An aspartate on one of the target's helices marks this site, taking hydrogen bonds from both CDR1 and CDR3 of the starting nanobody beside a patch of aromatic and cysteine side chains. The target is a bacterial Spx/MgsR family RNA polymerase-binding regulatory protein. Every structure and change in binding here is computed, not measured.

Target: MALTVYGIPTCGTCKKACQWLDSHGIAYSFVNTKLNPPNRETIADWVNTLGAKPMRNTSGQSYRALGDEKKTWTDDQWIDAFAADAMLLKRPLWVKDSQAVLVGFRASDDELKVALG

Starting nanobody: QVQLQESGGGLVQAGGSLRLSCVASGRTESINQRVWFRQAPGKERKFVAAIGKGSGFYAESVKGRFTISRDNAKNTVHLQMNSLKPEDTAVYYCHSFDSEKMREYWGKGTQVTVSS

The two are predicted to dock like this:
């Protein structure tokens, strides 16, 4: 099992996720999406697997700045938006064996155990 | 505060073997894992193998051919690469992440070239 966590170092949820992995002895790699934003092809693969809706960081300033046009955007338009501004991506995003499996982190680990299982 | 240094790269014919090493120095108390990545020319950097406190993990493309191991006395992680293929040609990077400080550490990389 090859596990990658995409996020940013200043994200509290990302820190909690990485510390959860450490406490469980689970090996992972961390990719800083602010410094190394994923390319459009990678984002398209994620959106095709997860859908754009769960991937949206709807609580951030970048999302609010998009205006009402975003309400009618297709997944392709969301792929373009994510590629232009990685801060629109909800984090952490979990990739297992090269496939996106989950977005976010909750203190209960039922969803995470299933996704990593 | 943590420095990672790779060694052991080189040129080898297909079917051959190489052993990479990654030595960690500095304040290593809160780094619990080591990861190998590789980057072929013109391609994205890709995961190869990782080792934590007990178990190692491998990319599907290297399972059964590569073995990651740890020498705690020397703060060193090794990647034994057997049955090498031309598609294994890449710069191999050692990586660690400190989740308490939220800091990444990268080595400079070591070139592995597998000729057909």
């Amino acid at each position: 099992m090859a596990l990658t966590v995409y996020g940013i170092p200043t994200c509290g949820t990302c820190k909690k996720a990485c510390q959860w992995l450490d406490s469980h002895g689970i090996a992972y790699s961390f990719v800083n999406t602010k410094l190394n934003p994923p390319n459009r092809e990678t984002i398209a693969d994620w959106v095709n697997t997860l859908g754009a809706k769960p991937m949206r960081n709807t609580s951030g300033q970048s999302y609010r700045a998009l205006g009402d046009e975003k309400k009618t955007w297709t997944d392709d338009q969301w792929i373009d938006a994510f590629a232009a501004d990685a801060m629109l991506l909800k984090r952490p995003l979990w990739v297992k064996d090269s496939q996106a499996v989950l977005v976010g982190f909750r203190a209960s680990d039922d969803e995470l155990k299933v996704a990593l299982g | 505060q943590v420095q990672l240094q790779e060694s052991g790269g080189g040129l080898v014919q297909a079917g051959g073997s190489l052993r990479l090493s990654c030595v960690a120095s500095g304040r290593t108390e809160s780094i619990n894992q080591r990861v190998w990545f590789r980057q072929a020319p013109g391609k994205e950097r890709k995961f190869v193998a990782a080792i934590g406190k007990g178990s190692g993990f491998y990319a599907e493309s290297v399972k059964g051919r590569f073995t990651i191991s740890r020498d705690n006395a020397k703060n060193t992680v090794h990647l034994q690469m057997n049955s090498l293929k031309p598609e294994d040609t890449a710069v191999y990077y050692c990586h660690s992440f400190d989740s308490e400080k939220m800091r990444e550490y990268w080595g400079k990389g070591t070139q592995v070239t597998v000729s057909s």

Numbering is sequential along each chain, without an antibody scheme. Each mutant is built on the current lead and compared with it.

The first mutant changes glycine 54 to arginine in CDR2, where glycine makes no lasting contact. In this variant, the binder's predicted hold on the target is about the same. Arginine finds no stable partner either, and is not kept.

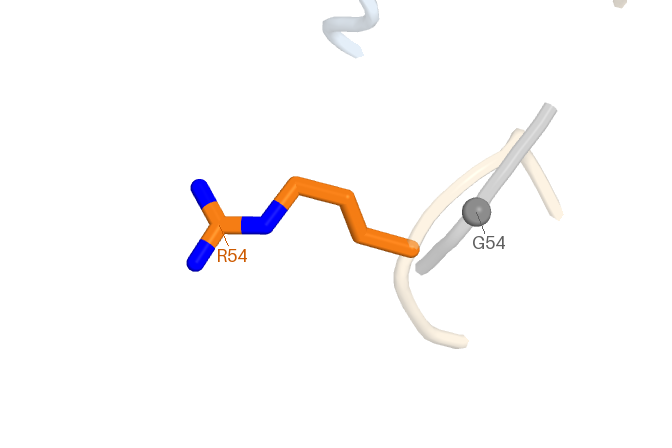
Glycine 54 to arginine, with the old residue gray and the new orange; target residues, otherwise blue, are too distant to draw. Here and below, any dashes link polar atoms that lie close in one sampled model; the text counts only contacts that most of the models share.

Next is glutamate 104 to lysine in CDR3, where glutamate grazes target Phe30 and Asn32. The target is expected to find this a far looser partner. No reliable bound arrangement emerges, so the charge reversal may be disruptive, though such light contacts don't explain how.

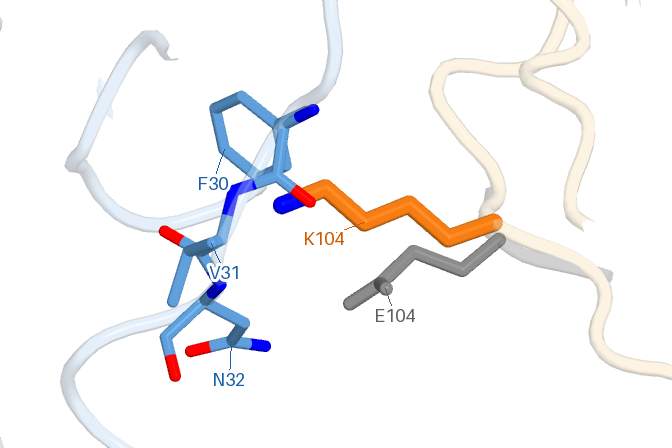
Glutamate 104 to lysine, overlaid on the earlier pose beside target Phe30, Val31 and Asn32.

Phenylalanine 97 to leucine replaces a CDR3 ring resting on target Cys18, Tyr28 and Phe30. Predicted engagement intensifies greatly, and this becomes the current lead. Leucine keeps those partners, while framework Phe37 reaches target Val31, Glu44 reaches target Asn39, and Phe47 moves from target Ala2 to Ser29. The smaller hydrophobe probably lets the whole binder settle better.

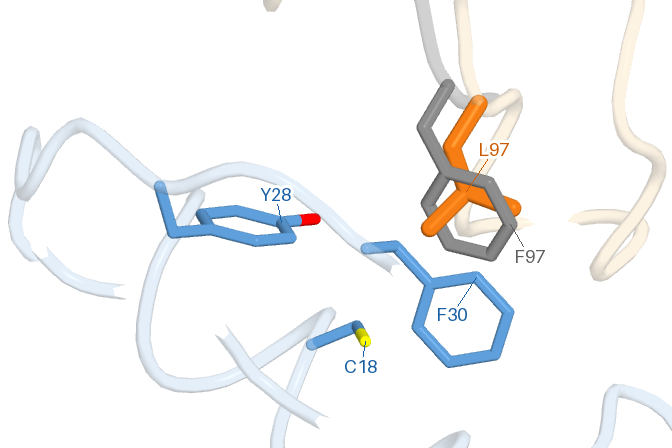
Phenylalanine 97 to leucine, with target Cys18, Tyr28 and Phe30.

Glutamine 33 to asparagine shortens a CDR1 residue that hydrogen-bonds to target Asp22 and the Tyr28 backbone and lies against Ala27 and Tyr28. This is predicted to leave the binder holding less tightly. Asparagine retains Tyr28 but loses Asp22 and Ala27, presumably for lack of reach, and contacts shift elsewhere.

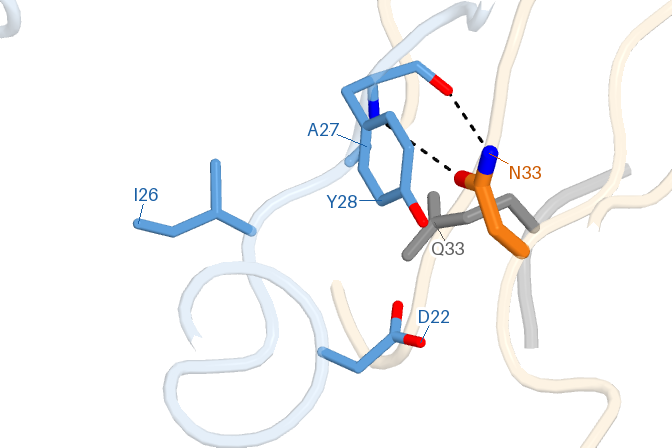
Glutamine 33 to asparagine, with target Asp22, Ala27 and Tyr28.

Valine 35 to isoleucine comes paired with phenylalanine 57 to tryptophan. The valine touches target Ser29, and the CDR2 phenylalanine covers target Met1, Ala2, Ala27 and Tyr28. The modelled interaction suffers badly, with no dependable placement of the binder. Added bulk is a plausible cause, but either substitution could be responsible.

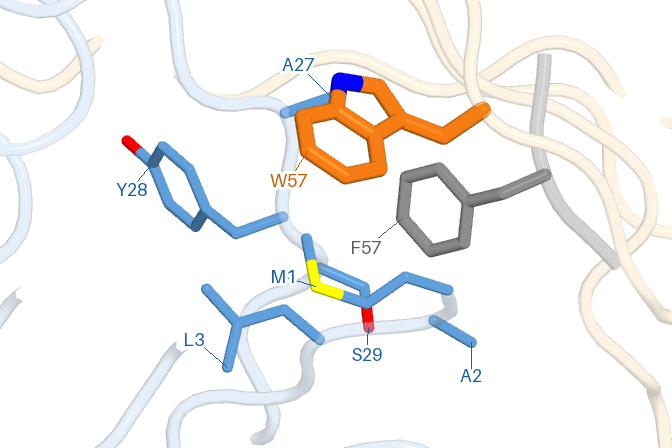
Phenylalanine 57 to tryptophan, with target Met1 to Leu3 and Ala27 to Ser29.

Another pair combines glycine 54 to arginine with serine 99 to threonine. Gly54 has no regular partner, while Ser99 touches target Cys18 and hydrogen-bonds to Asp22 and, through its own backbone, Gln19. Computed binding is stronger, and both substitutions join Leu97 in the current lead.

Arg54 now bonds to the target's His24 backbone, and Thr99 keeps serine's hydrogen bonds. Binder Asn32 gains a bond to target Asp22, and Gln33 to the target's Ile26 backbone, although some packing goes, including Leu97 against target Tyr28. The richer polar network probably helps, but neither substitution can be credited alone.

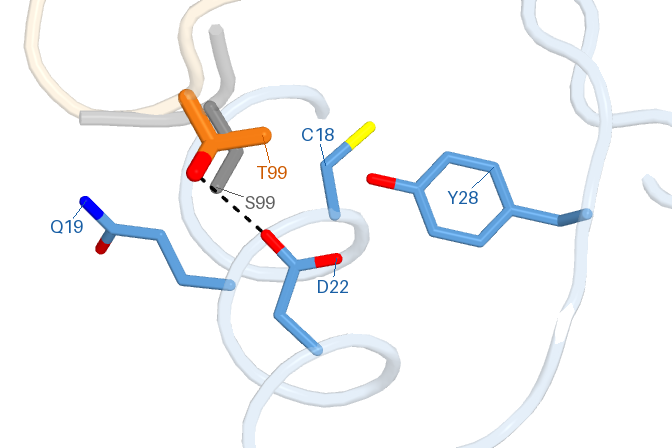
Serine 99 to threonine, with target Cys18, Gln19 and Asp22.

Threonine 99 to asparagine alters that same partner of target Gln19 and Asp22. The binder's predicted hold is weaker. Asparagine preserves those bonds, but binder Asn32 loses its own to Asp22, suggesting that the longer side chain unsettles the network around the aspartate.

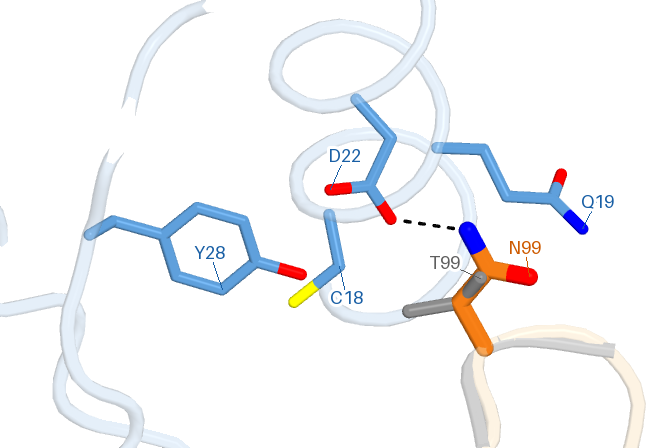
Threonine 99 to asparagine, with target Cys18, Gln19 and Asp22.

Phenylalanine 57 to tyrosine is tried with glutamate 100 to serine. Phe57 now covers target Met1, Ala2, Leu3, Ala27 and Tyr28, and the backbone of Glu100 bonds to target Lys15. The target is predicted to find this a much looser partner. Those contacts survive, and tyrosine adds bonds to the target backbone at Leu3 and Ser29, so the contacts don't explain the drop.

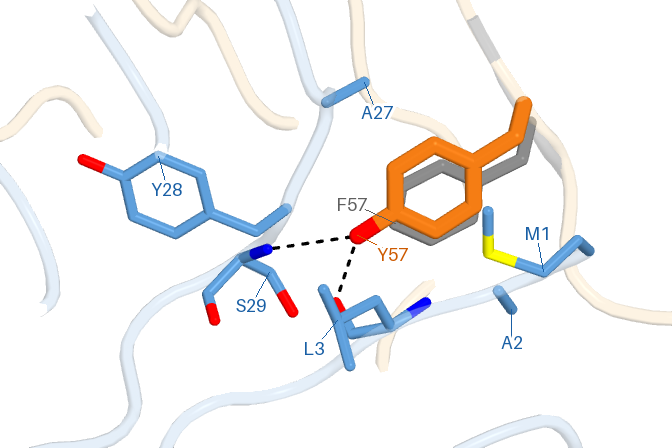
Phenylalanine 57 to tyrosine in the double mutant, with target Met1 to Leu3 and Ala27 to Ser29.

Phenylalanine 57 to tyrosine is then made alone, on the same target patch. Modelled engagement fades sharply, so the hydroxyl is enough to do harm. The packing and added backbone bonds recur; perhaps those bonds fail to repay the cost of stripping water from a polar group.

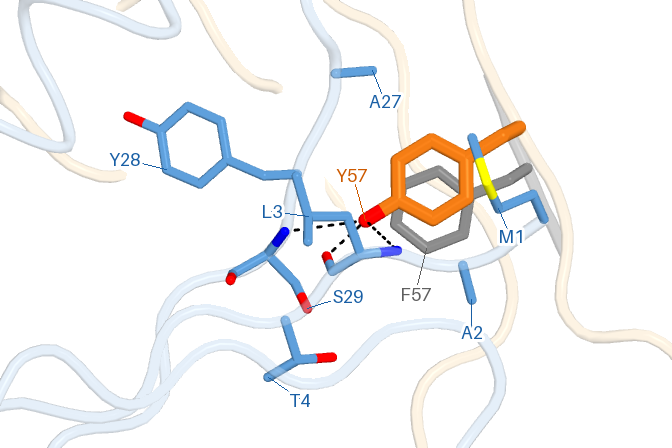
Phenylalanine 57 to tyrosine alone, with target Met1 to Thr4 and Ala27 to Ser29.

Methionine 102 to aspartate changes a CDR3 residue nestled among target Pro9, Cys14, Lys15 and Phe30. This is expected to leave the binder attached far less tightly. No convincing complex forms, probably because a short, charged side chain cannot replace methionine on a largely nonpolar surface.

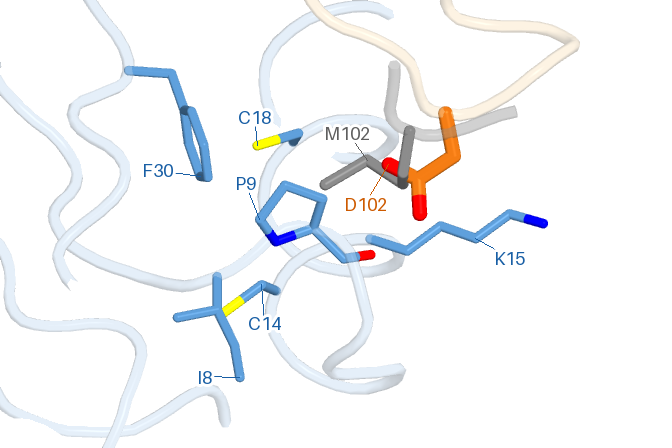
Methionine 102 to aspartate, overlaid on the earlier pose beside target Pro9, Cys14, Lys15 and Phe30.

Leucine 97 to phenylalanine restores the original ring where leucine meets target Cys18 and Phe30. The computed interaction suffers heavily. The ring regains target Tyr28, but binder Phe47 loses target Ser29, again suggesting that bulk here affects how the framework sits.

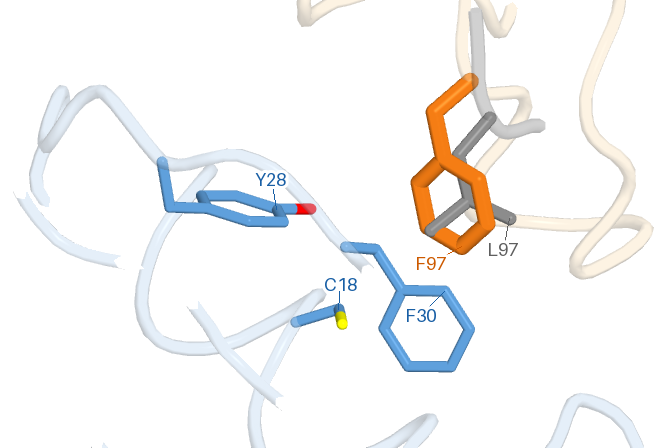
Leucine 97 to phenylalanine, with target Cys18, Tyr28 and Phe30.

Serine 55 to tryptophan enlarges a CDR2 residue that just brushes target Ala27. Predicted binding is far weaker than the current lead's. Tryptophan only skims target Gly25 and Ala27, while binder Gln33 and Arg54 lose their bonds to the Ile26 and His24 backbones. It seems to displace its neighbours for little return.

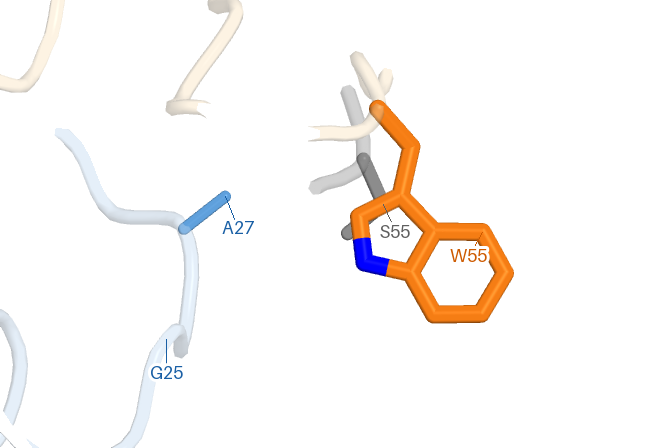
Serine 55 to tryptophan, with target Gly25 and Ala27.

Glycine 52 to proline alters another CDR2 residue in faint contact with target Ala27. The modelled hold is much weaker. Proline rests against Ala27, but binder Phe57 lets go of target Ala2, Leu3 and Tyr28. Proline's bulk or rigidity likely reshapes the loop.

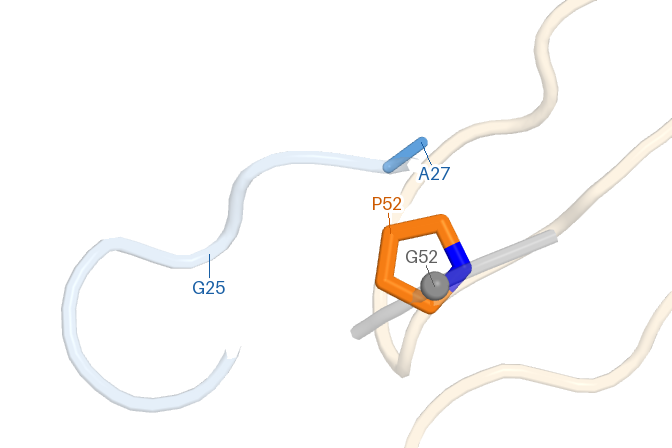
Glycine 52 to proline, with target Gly25 and Ala27.

Phenylalanine 57 to leucine and glutamate 100 to alanine together change the ring spanning the target's N-terminus, Ala27 and Tyr28, and the residue bonded to target Lys15. The target is expected to find this a looser partner. Alanine keeps the backbone bond, whereas leucine misses Tyr28. That gap may matter, though the substitutions aren't separated.

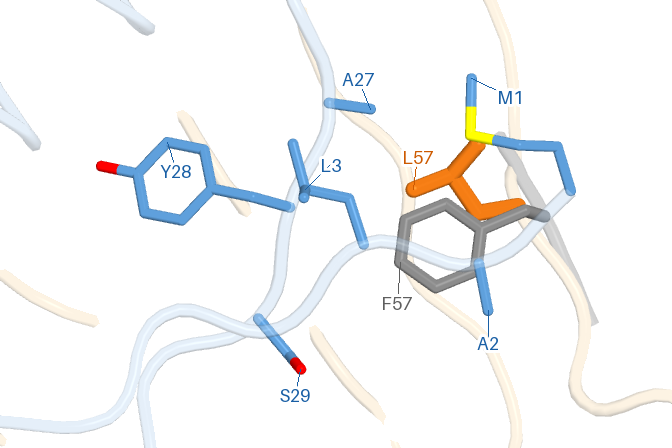
Phenylalanine 57 to leucine, with target Met1 to Leu3 and Ala27 to Ser29.

Phenylalanine 57 to arginine puts a positive charge where the ring meets that patch. Predicted engagement fades. Arginine bonds to the target's Met1 and Ala27 backbones and still touches Leu3, but loses Ala2 and Tyr28. Polar contacts apparently don't make up for the ring's coverage.

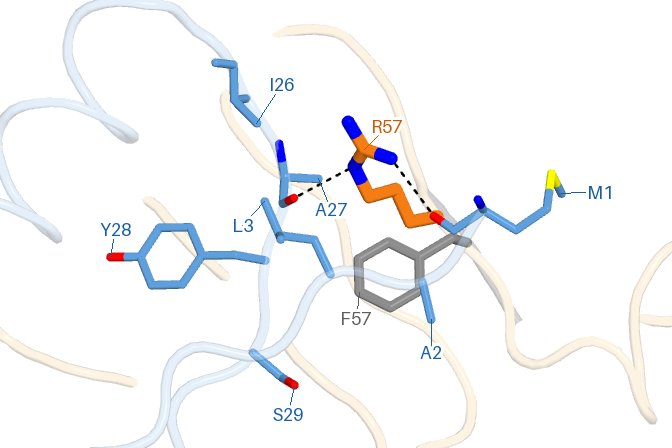
Phenylalanine 57 to arginine, with target Met1 to Leu3 and Ile26 to Ser29.

Phenylalanine 57 to aspartate brings the opposite charge to the same target residues. This is computed to leave the binder holding less tightly. Aspartate bonds to the target's Met1 and Ala2 backbones but lies against only Met1, probably leaving too much nonpolar surface uncovered.

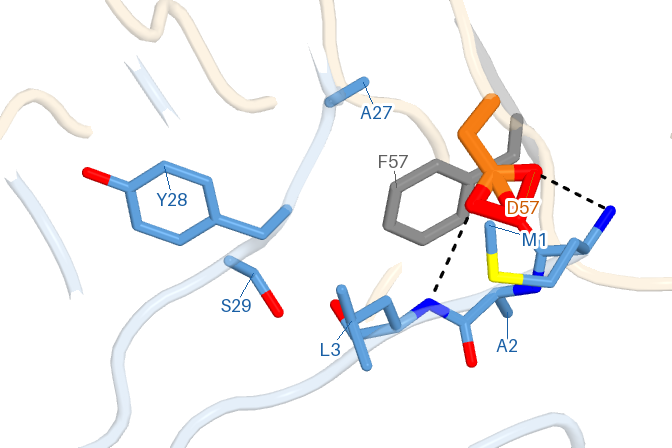
Phenylalanine 57 to aspartate, with target Met1 to Leu3 and Ala27 to Ser29.

Glycine 52 to leucine and serine 55 to isoleucine add hydrophobes where both old residues graze target Ala27. The predicted interaction suffers severely. Leu52 meets target Gly25, Ile26 and Ala27, Ile55 finds no lasting partner, and binder Asn32 and Gln33 lose their bonds to target Asp22. Bulk from either substitution may lever CDR1 away.

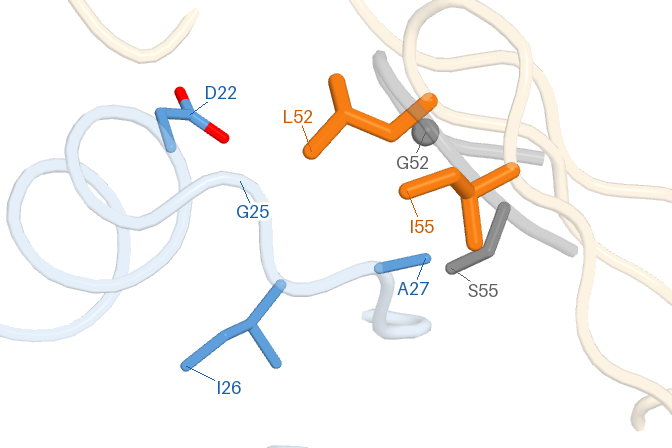
Glycine 52 to leucine and serine 55 to isoleucine, with target Asp22 and Gly25 to Ala27.

Glutamate 100 to glutamine neutralizes the residue whose backbone bonds to target Lys15. Computed binding is about on par with the current lead, which stays unchanged. The bond persists, suggesting that this charge contributes little.

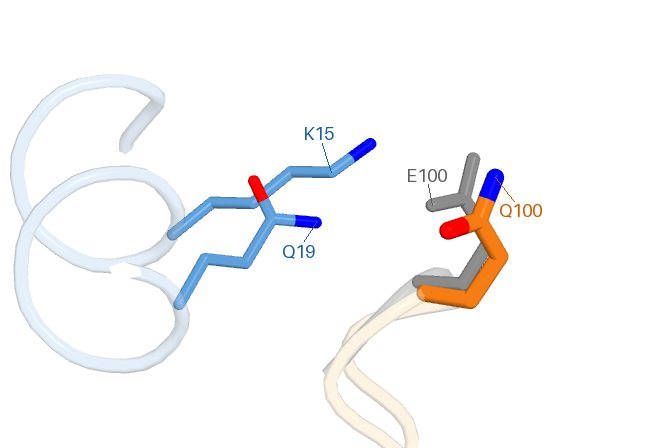
Glutamate 100 to glutamine, with target Lys15 and Gln19.

Phenylalanine 57 to glutamate swaps the ring over target Met1 to Leu3, Ala27 and Tyr28 for a flexible acid. The expected hold is weaker. Glutamate bonds to the Met1 backbone and touches only Met1 and Ala27, and binder Arg54 loses target His24. Reduced nonpolar coverage is again the likely cause.

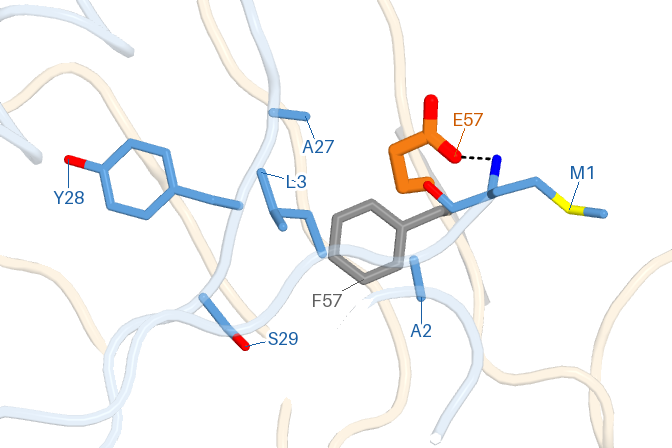
Phenylalanine 57 to glutamate, with target Met1 to Leu3 and Ala27 to Ser29.

The best design overall carries glycine 54 to arginine, phenylalanine 97 to leucine and serine 99 to threonine. It is predicted to bind far better than the start, with a confidently modelled interface.

Final nanobody: QVQLQESGGGLVQAGGSLRLSCVASGRTESINQRVWFRQAPGKERKFVAAIGKRSGFYAESVKGRFTISRDNAKNTVHLQMNSLKPEDTAVYYCHSLDTEKMREYWGKGTQVTVSS

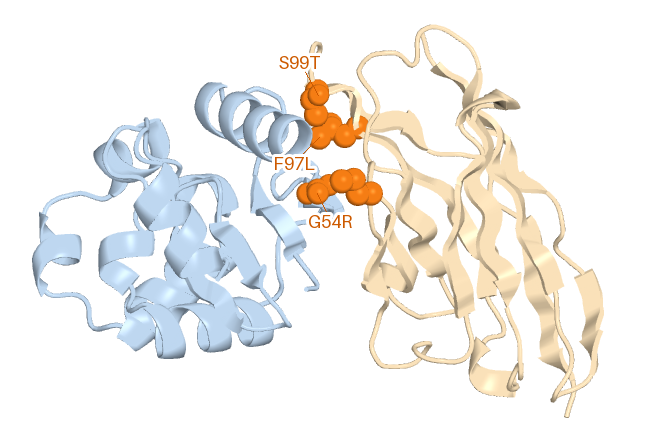
The final complex, with the target pale blue, the binder pale orange and the substituted side chains as orange spheres.

Against this target, the predictions favor closely sized hydrophobes on the binder: leucine at 97 against target Cys18 and Phe30, methionine at 102 among target Pro9, Cys14, Lys15 and Phe30, and phenylalanine at 57 across the target's N-terminus, Ala27 and Tyr28. They also favor a polar network around target Asp22, supplied by Asn32, Gln33 and Thr99, together with Arg54 reaching the target's His24 backbone. Binder Glu104, which ends up bonded to target Asn32, is worth keeping, while position 100 works through its backbone and tolerates glutamine.

The predictions argue against bulk at binder positions 52 and 55, a hydroxyl or charge at 57, asparagine at 33 or 99, phenylalanine at 97, aspartate at 102 and lysine at 104. Judge each substitution by the whole interface, since a contact gained locally here often comes with others lost elsewhere.